A Helical Minibinder on the Surface of a PilZ Domain-Containing Protein

The surface covered by the binder is formed mainly by two helices of the target, with nearby loops at its edge. The target is a PilZ domain-containing protein from Myxococcota, and the binder is a 93-residue minibinder. Both the structures and the binding outcomes described here were computed with a model; nothing was measured in the laboratory.

Target sequence: MSALDLVYQYRKLLGKCESGLGLDVDDIIALTALEAVFAGDDRDGRQHRRERVEMACLLRGPGHGDGINDRVRISELGPGGLVCRQAPFADDGTVLEVVIDDPEMSLSYRFKARVAWLREDVGDDFALGLTFVGAPLLIHHGPVDHVEDAVDRIAIAA

Starting binder sequence: DDFEEAISLLQQLFDAFVKILKVMWTSDEDDEEDREELEKLVEEFAKIFKEFKKITDGNKEYEFLGQSILNAAISFLKMFGYDELAEKLKELQ

The middle of this surface is greasy. Along one target helix lie Ile29, Ala30, Ala33, Leu34 and Val37, and the target's N-terminal helix adds Leu6 and Val7. Polar groups surround them, among them the target's Asp5, Asp26, His48 and Arg50. In the starting design, binder helix 1 laid Phe14, Phe17, Val18, Leu21, Lys22 and Trp25 across the greasy strip, while helix 3 contributed Phe64, Ile69, Phe76, Met79 and Phe80. This design served as the first current lead, the reference against which each variant was judged.

The first variant carried p.Leu21Asp + p.Phe80Tyr. The pair was predicted to weaken binding to the target greatly, so the current lead stayed in place. In helix 1, the binder's Leu21 had packed on the target's Ala33, Leu34 and Val37; in helix 3, its Phe80 had touched the target's Met1, Asp5 and Leu6. The model could not place the variant reliably, so its new contacts are unknown. A likely reason is that Asp21 would bring a negative charge to a nonpolar patch.

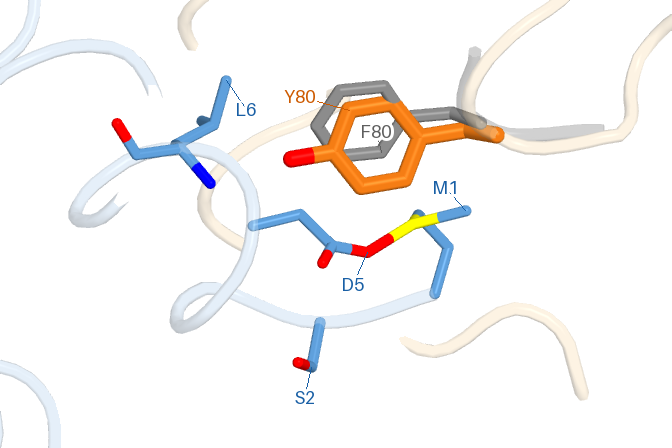
Close-up of p.Phe80Tyr laid onto the earlier design's pose, with the old side chain in gray, the new one in orange and the target's Met1, Ser2, Asp5 and Leu6 in blue. Throughout, dashed lines are the polar contacts of just the one model drawn; the description keeps to bonds found in a majority of the models.

Next came p.Phe17Trp + p.Glu29Phe, which was predicted to render the binder far less potent than the current lead, and neither change was kept. Phe17, in helix 1, had packed on the target's Ile29 and Ala33. Glu29, in a loop, had used its side chain to hydrogen-bond to the backbone of the target's Met1. No trustworthy arrangement emerged for the variant, but phenylalanine cannot make that side-chain hydrogen bond, which may have contributed.

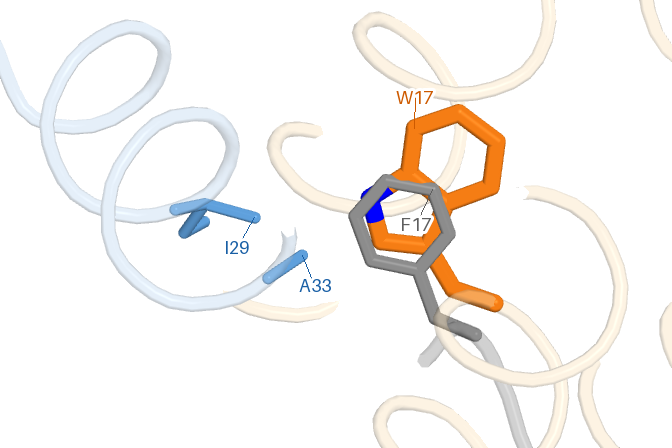
Close-up of p.Phe17Trp with the target's Ile29 and Ala33.

The binder with p.Phe14Leu + p.Phe17Tyr + p.Glu29Val was predicted to underperform the current lead by a wide margin, and it was set aside. Phe14 sits one helical turn before Val18 and had packed on the target's Thr32 and Ala33, beside the Phe17 contacts. The variant's placement was again uncertain. Leucine is smaller than phenylalanine and lacks its ring, tyrosine adds a polar hydroxyl, and valine cannot replace Glu29's hydrogen bond; any of these may have mattered.

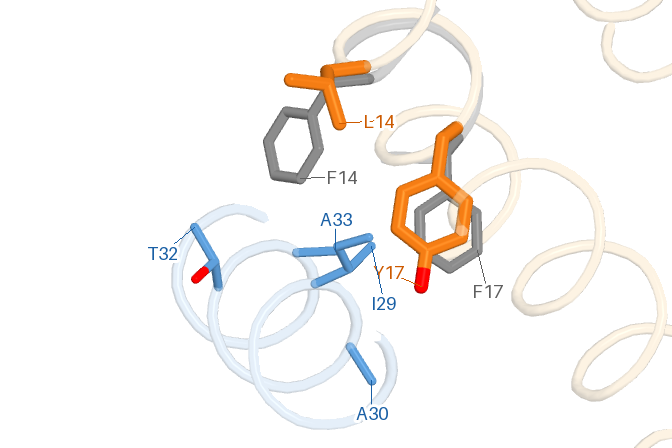
Close-up of p.Phe14Leu and p.Phe17Tyr laid onto the earlier design's pose, with the target's Ile29, Ala30, Thr32 and Ala33.

Our calculations indicated that p.Val18Leu + p.Phe64Arg strongly disfavored complex formation with the target, leaving the current lead unchanged. In helix 1, Leu18 kept Val18's packing on the target's Ala33 and Ala36. In helix 3, Phe64 had packed on the target's Val25, whereas Arg64 made only faint contact there. The binder's Ser68 gained a hydrogen bond to the target's Asp26, but Leu21 lost its contact with the target's Leu34. A charged arginine is probably a poor partner for Val25, though the pair does not isolate its effect.

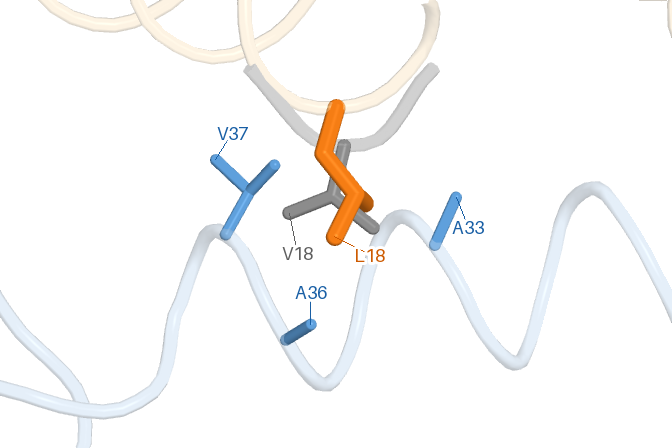
Close-up of p.Val18Leu with the target's Ala33, Ala36 and Val37.

Grafting p.Phe14Met + p.Phe17Lys + p.Phe80Ile onto the current lead was predicted to loosen its grip on the target severely, so none of the three was carried forward. The binder took up a different pose. Met14 now packed on the target's Ile28 and Leu31, Lys17 formed a salt bridge with the target's Glu35, and Ile80 had no lasting contact. One salt bridge may not have repaid the loss of two aromatic side chains from the greasy strip.

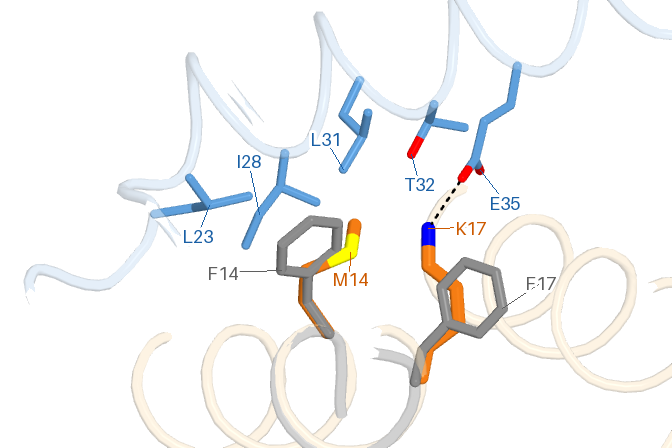
Close-up of p.Phe14Met and p.Phe17Lys, with the old binder laid onto the new pose and the target's Leu23, Ile28, Leu31, Thr32 and Glu35.

Consider p.Phe64Tyr + p.Ala72Gly + p.Ser75Phe, all in helix 3. Relative to the current lead, the predicted affinity of this binder for the target was raised, and it became the new current lead with all three substitutions. Tyr64 still packed on the target's Val25. Gly72 gave up Ala72's slight touch on the target's Ile29, while Phe75 packed on the target's Gln9, where Ser75 had made no steady contact. Ser68 also gained a hydrogen bond to the target's Asp26. The larger side chain at 75 may have helped, but the three changes were not separated.

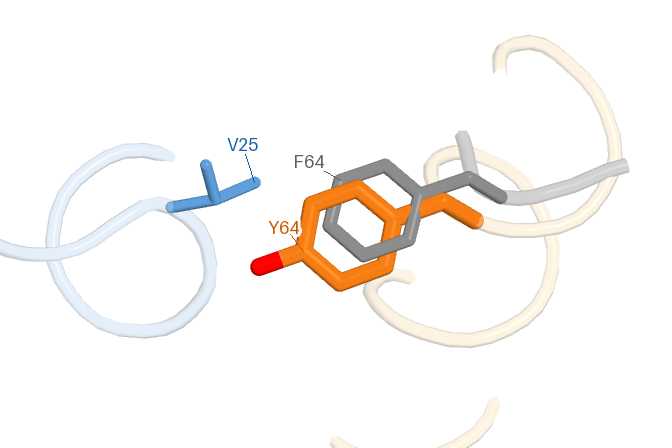
Close-up of p.Phe64Tyr with the target's Val25.

On this new background, p.Val18Asp + p.Leu21Ile + p.Lys22Phe was predicted to weaken binding to the target drastically, and the current lead was retained. Val18 had packed on the target's Ala33 and Ala36, Leu21 on Ala33 and Val37, and Lys22 on Val37. The model gave no dependable picture of the replacements. As with Asp21 earlier, a negative charge at position 18 would face nonpolar target side chains, a plausible source of the loss.

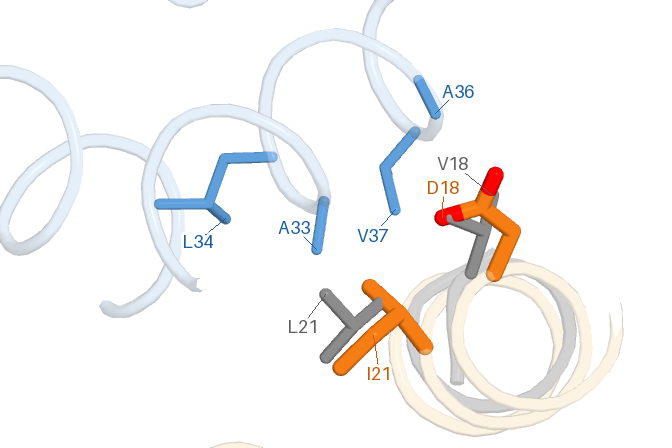
Close-up of p.Val18Asp and p.Leu21Ile with the target's Ala33, Leu34, Ala36 and Val37.

The pair p.Asp28Asn + p.Phe80Gly was predicted to render the binder more potent than the current lead, and both substitutions were carried forward. Phe80 had packed on the target's Ser2, Asp5 and Leu6; Gly80 kept only a trace of contact with Ser2. In the loop after helix 1, Asp28 had made no steady contact, but Asn28 hydrogen-bonded to the target's Arg50. Nearby, the binder's Met24 now packed on the target's Ser2, and Trp25 packed on and hydrogen-bonded to the target's His48. These new contacts may have outweighed the lost phenylalanine.

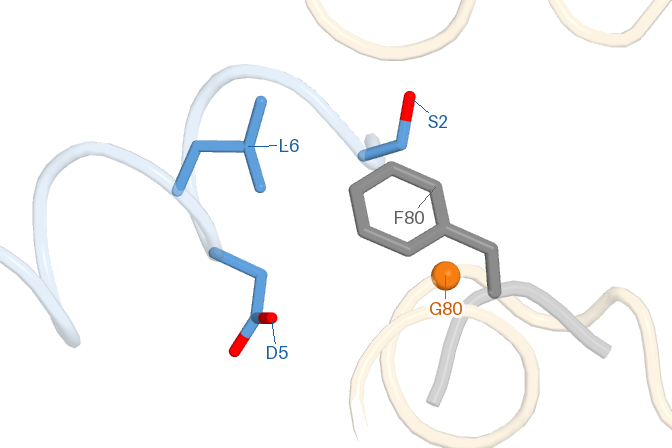
Close-up of p.Phe80Gly with the target's Ser2, Asp5 and Leu6.

The binder with p.Met24Phe + p.Phe75Ser + p.Tyr82Ile was predicted to underperform the current lead, which therefore stood. Phe24 moved its packing from the target's Ser2 to Met1 and Leu6, and Met24's backbone hydrogen bond to Ser2 was lost. Ser75 no longer reached the target's Gln9, and Ile82 lost Tyr82's faint contact with Ser2. Trp25 also lost its hydrogen bonds to the target's His48 and Arg50. Serine's small size explains the gap at Gln9, but not necessarily the whole decline.

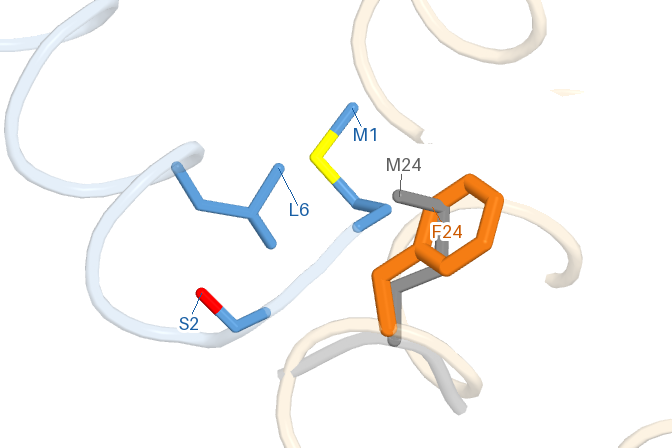
Close-up of p.Met24Phe with the target's Met1, Ser2 and Leu6.

Our calculations indicated that p.Leu21Glu + p.Met24Asn + p.Ile69Tyr disfavored complex formation with the target by a large margin, and the current lead was not altered. Leu21 had packed on the target's Ala33 and Val37, Met24 on Ser2, and Ile69, in helix 3, on Ile29. The variant had no reliable pose. Glu21 would again set a negative charge against a nonpolar patch, which probably counted against it.

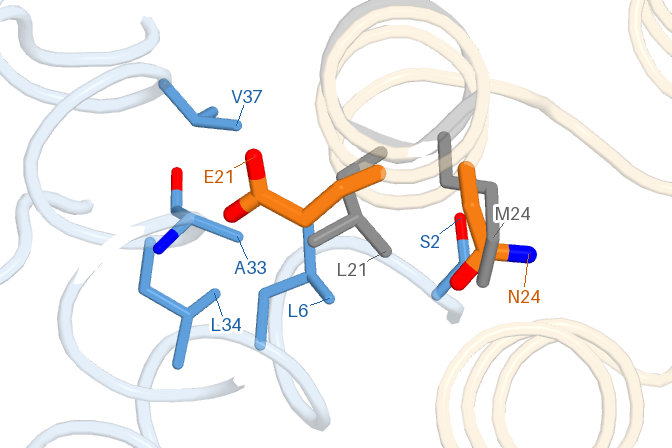
Close-up of p.Leu21Glu and p.Met24Asn laid onto the earlier design's pose, with the target's Ser2, Leu6, Ala33, Leu34 and Val37.

Grafting p.Val18Ala + p.Leu21Met onto the current lead was predicted to loosen its grip on the target badly, and both were dropped. Ala18 lost the packing on the target's Ala33 and Ala36, leaving a slight touch on Val37. Met21 still packed, on the target's Ala33 and Leu34. Met24 lost its contacts with the target's Ser2, and Trp25 its hydrogen bond to His48. Alanine is probably too small to fill the space valine had occupied.

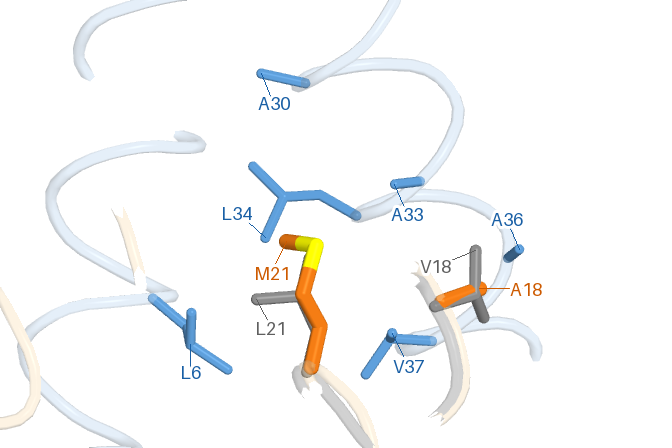
Close-up of p.Val18Ala and p.Leu21Met with the target's Leu6, Ala30, Ala33, Leu34, Ala36 and Val37.

Consider p.Val18Pro + p.Leu21Ile. Relative to the current lead, the predicted affinity of this binder for the target was sharply lowered, and the lead was kept. Pro18 still packed on the target's Ala33 and Ala36, and Ile21 packed on Leu6 and Val37, yet the pose shifted and Phe14 lost its contacts with the target's Thr32 and Ala33. Proline tends to disrupt a helix, which may explain the shift better than any contact at position 18 itself.

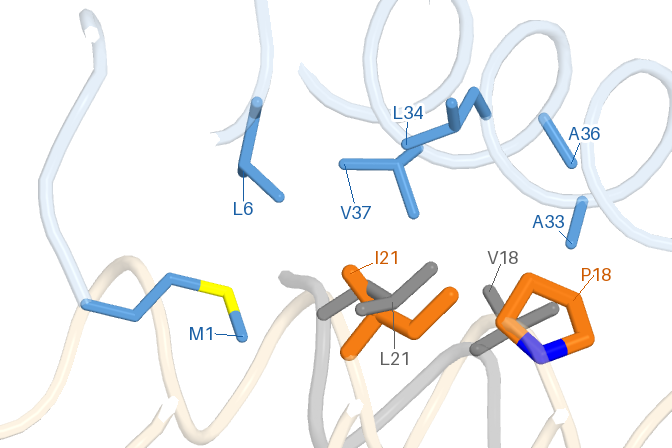
Close-up of p.Val18Pro and p.Leu21Ile with the target's Met1, Leu6, Ala33, Leu34, Ala36 and Val37.

In helix 3, p.Lys78Leu + p.Met79Arg was predicted to leave binding to the target about unchanged, so the current lead was not replaced. Leu78 lost Lys78's faint contacts with the target's Met105 and Asp149. Arg79 kept Met79's packing on the target's Asp5 and added a salt bridge to it, along with a hydrogen bond to the target's Tyr109. The opposite charges suit each other, but the contacts do not show why they brought no net gain.

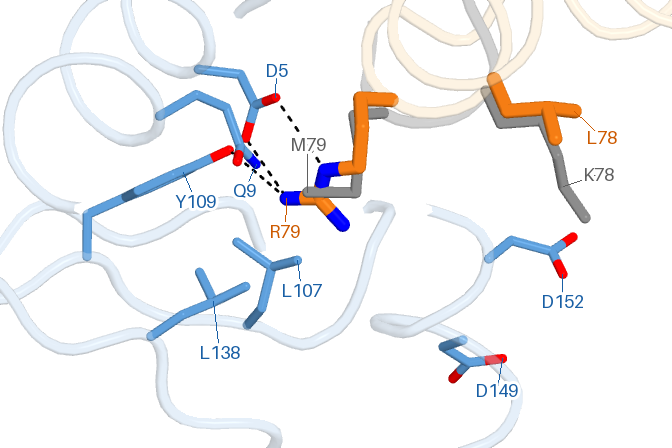
Close-up of p.Lys78Leu and p.Met79Arg with the target's Asp5, Gln9, Leu107, Tyr109, Leu138, Asp149 and Asp152.

The combination p.Leu21Val + p.Phe75Leu + p.Met79Leu was predicted to render the binder less potent than the current lead, and it was not adopted. Val21 packed on the target's Leu6 and Val37 but lost Ala33. Leu75 lost the target's Gln9, while Leu79 exchanged Asp5 for Gln9. Trp25's hydrogen bond to the target's His48 also disappeared. Valine and leucine are smaller than the residues they replaced at 21 and 75, which may account for some of the lost packing.

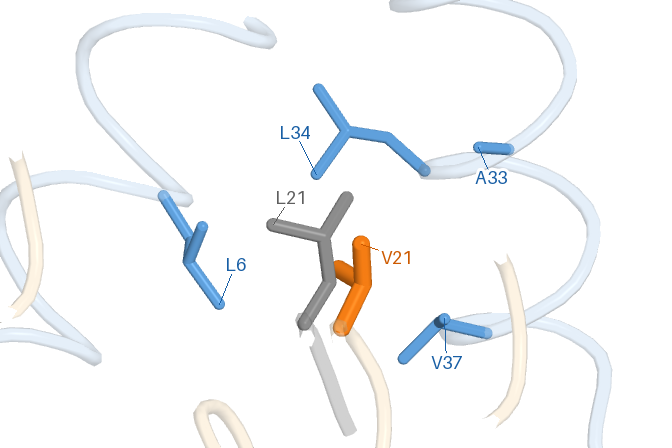
Close-up of p.Leu21Val with the target's Leu6, Ala33, Leu34 and Val37.

The binder with p.Phe14Val + p.Lys22Ile + p.Tyr82Ala was predicted to underperform the current lead by a large margin, and none of its changes was kept. Phe14 had packed on the target's Ile29, Thr32 and Ala33; Val14 held no steady contact. Ile22 still packed on the target's Val37, but Ala82 lost the slight touch on Ser2, and Trp25 lost its hydrogen bond to His48. Valine's smaller size probably explains the gap at position 14.

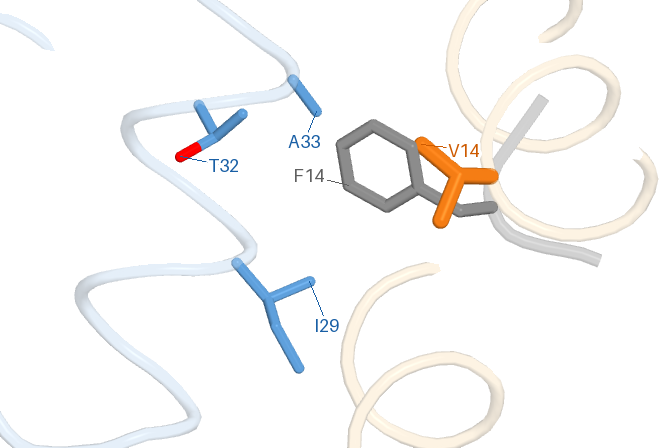
Close-up of p.Phe14Val with the target's Ile29, Thr32 and Ala33.

The best design overall was therefore the one carrying p.Asp28Asn, p.Phe64Tyr, p.Ala72Gly, p.Ser75Phe and p.Phe80Gly, predicted to bind far better than the starting design.

Final binder sequence: DDFEEAISLLQQLFDAFVKILKVMWTSNEDDEEDREELEKLVEEFAKIFKEFKKITDGNKEYEYLGQSILNGAIFFLKMGGYDELAEKLKELQ

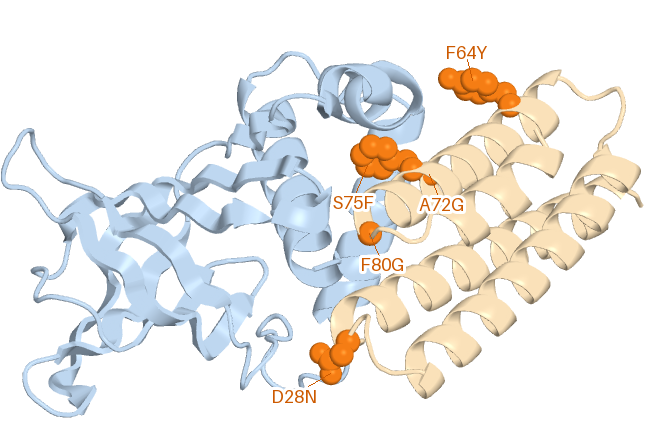
The whole final complex, with the target in pale blue, the binder in pale orange and the side chains that differ from the start as orange spheres.

The predictions favor a binder that keeps a continuous nonpolar face on helix 1. Phenylalanine at 14 and 17, valine at 18 and leucine at 21 meet the target's Ile29, Thr32, Ala33, Ala36 and Val37, and every variant that altered any of them was predicted to be worse. Acidic residues at 18 or 21, and proline at 18, look especially unwise. Contact alone was not enough, since several replacements still packed on the target in variants that fared poorly.

Around that face, the computed contacts favor Trp25 lying across the target's Leu6, Val37 and His48, with Asn28 hydrogen-bonding to Arg50. On helix 3, an aromatic residue at 64 suits the target's Val25 better than arginine appeared to, and phenylalanine at 75 reaches Gln9 where serine and leucine did not. Position 80 tolerated glycine alongside Asn28, so bulk there seems unnecessary. At 79, methionine and arginine looked interchangeable, at least when arginine came with Leu78. Because every variant combined substitutions, these lessons describe patterns rather than the proven effect of any single residue, and whether the final design truly binds remains unknown.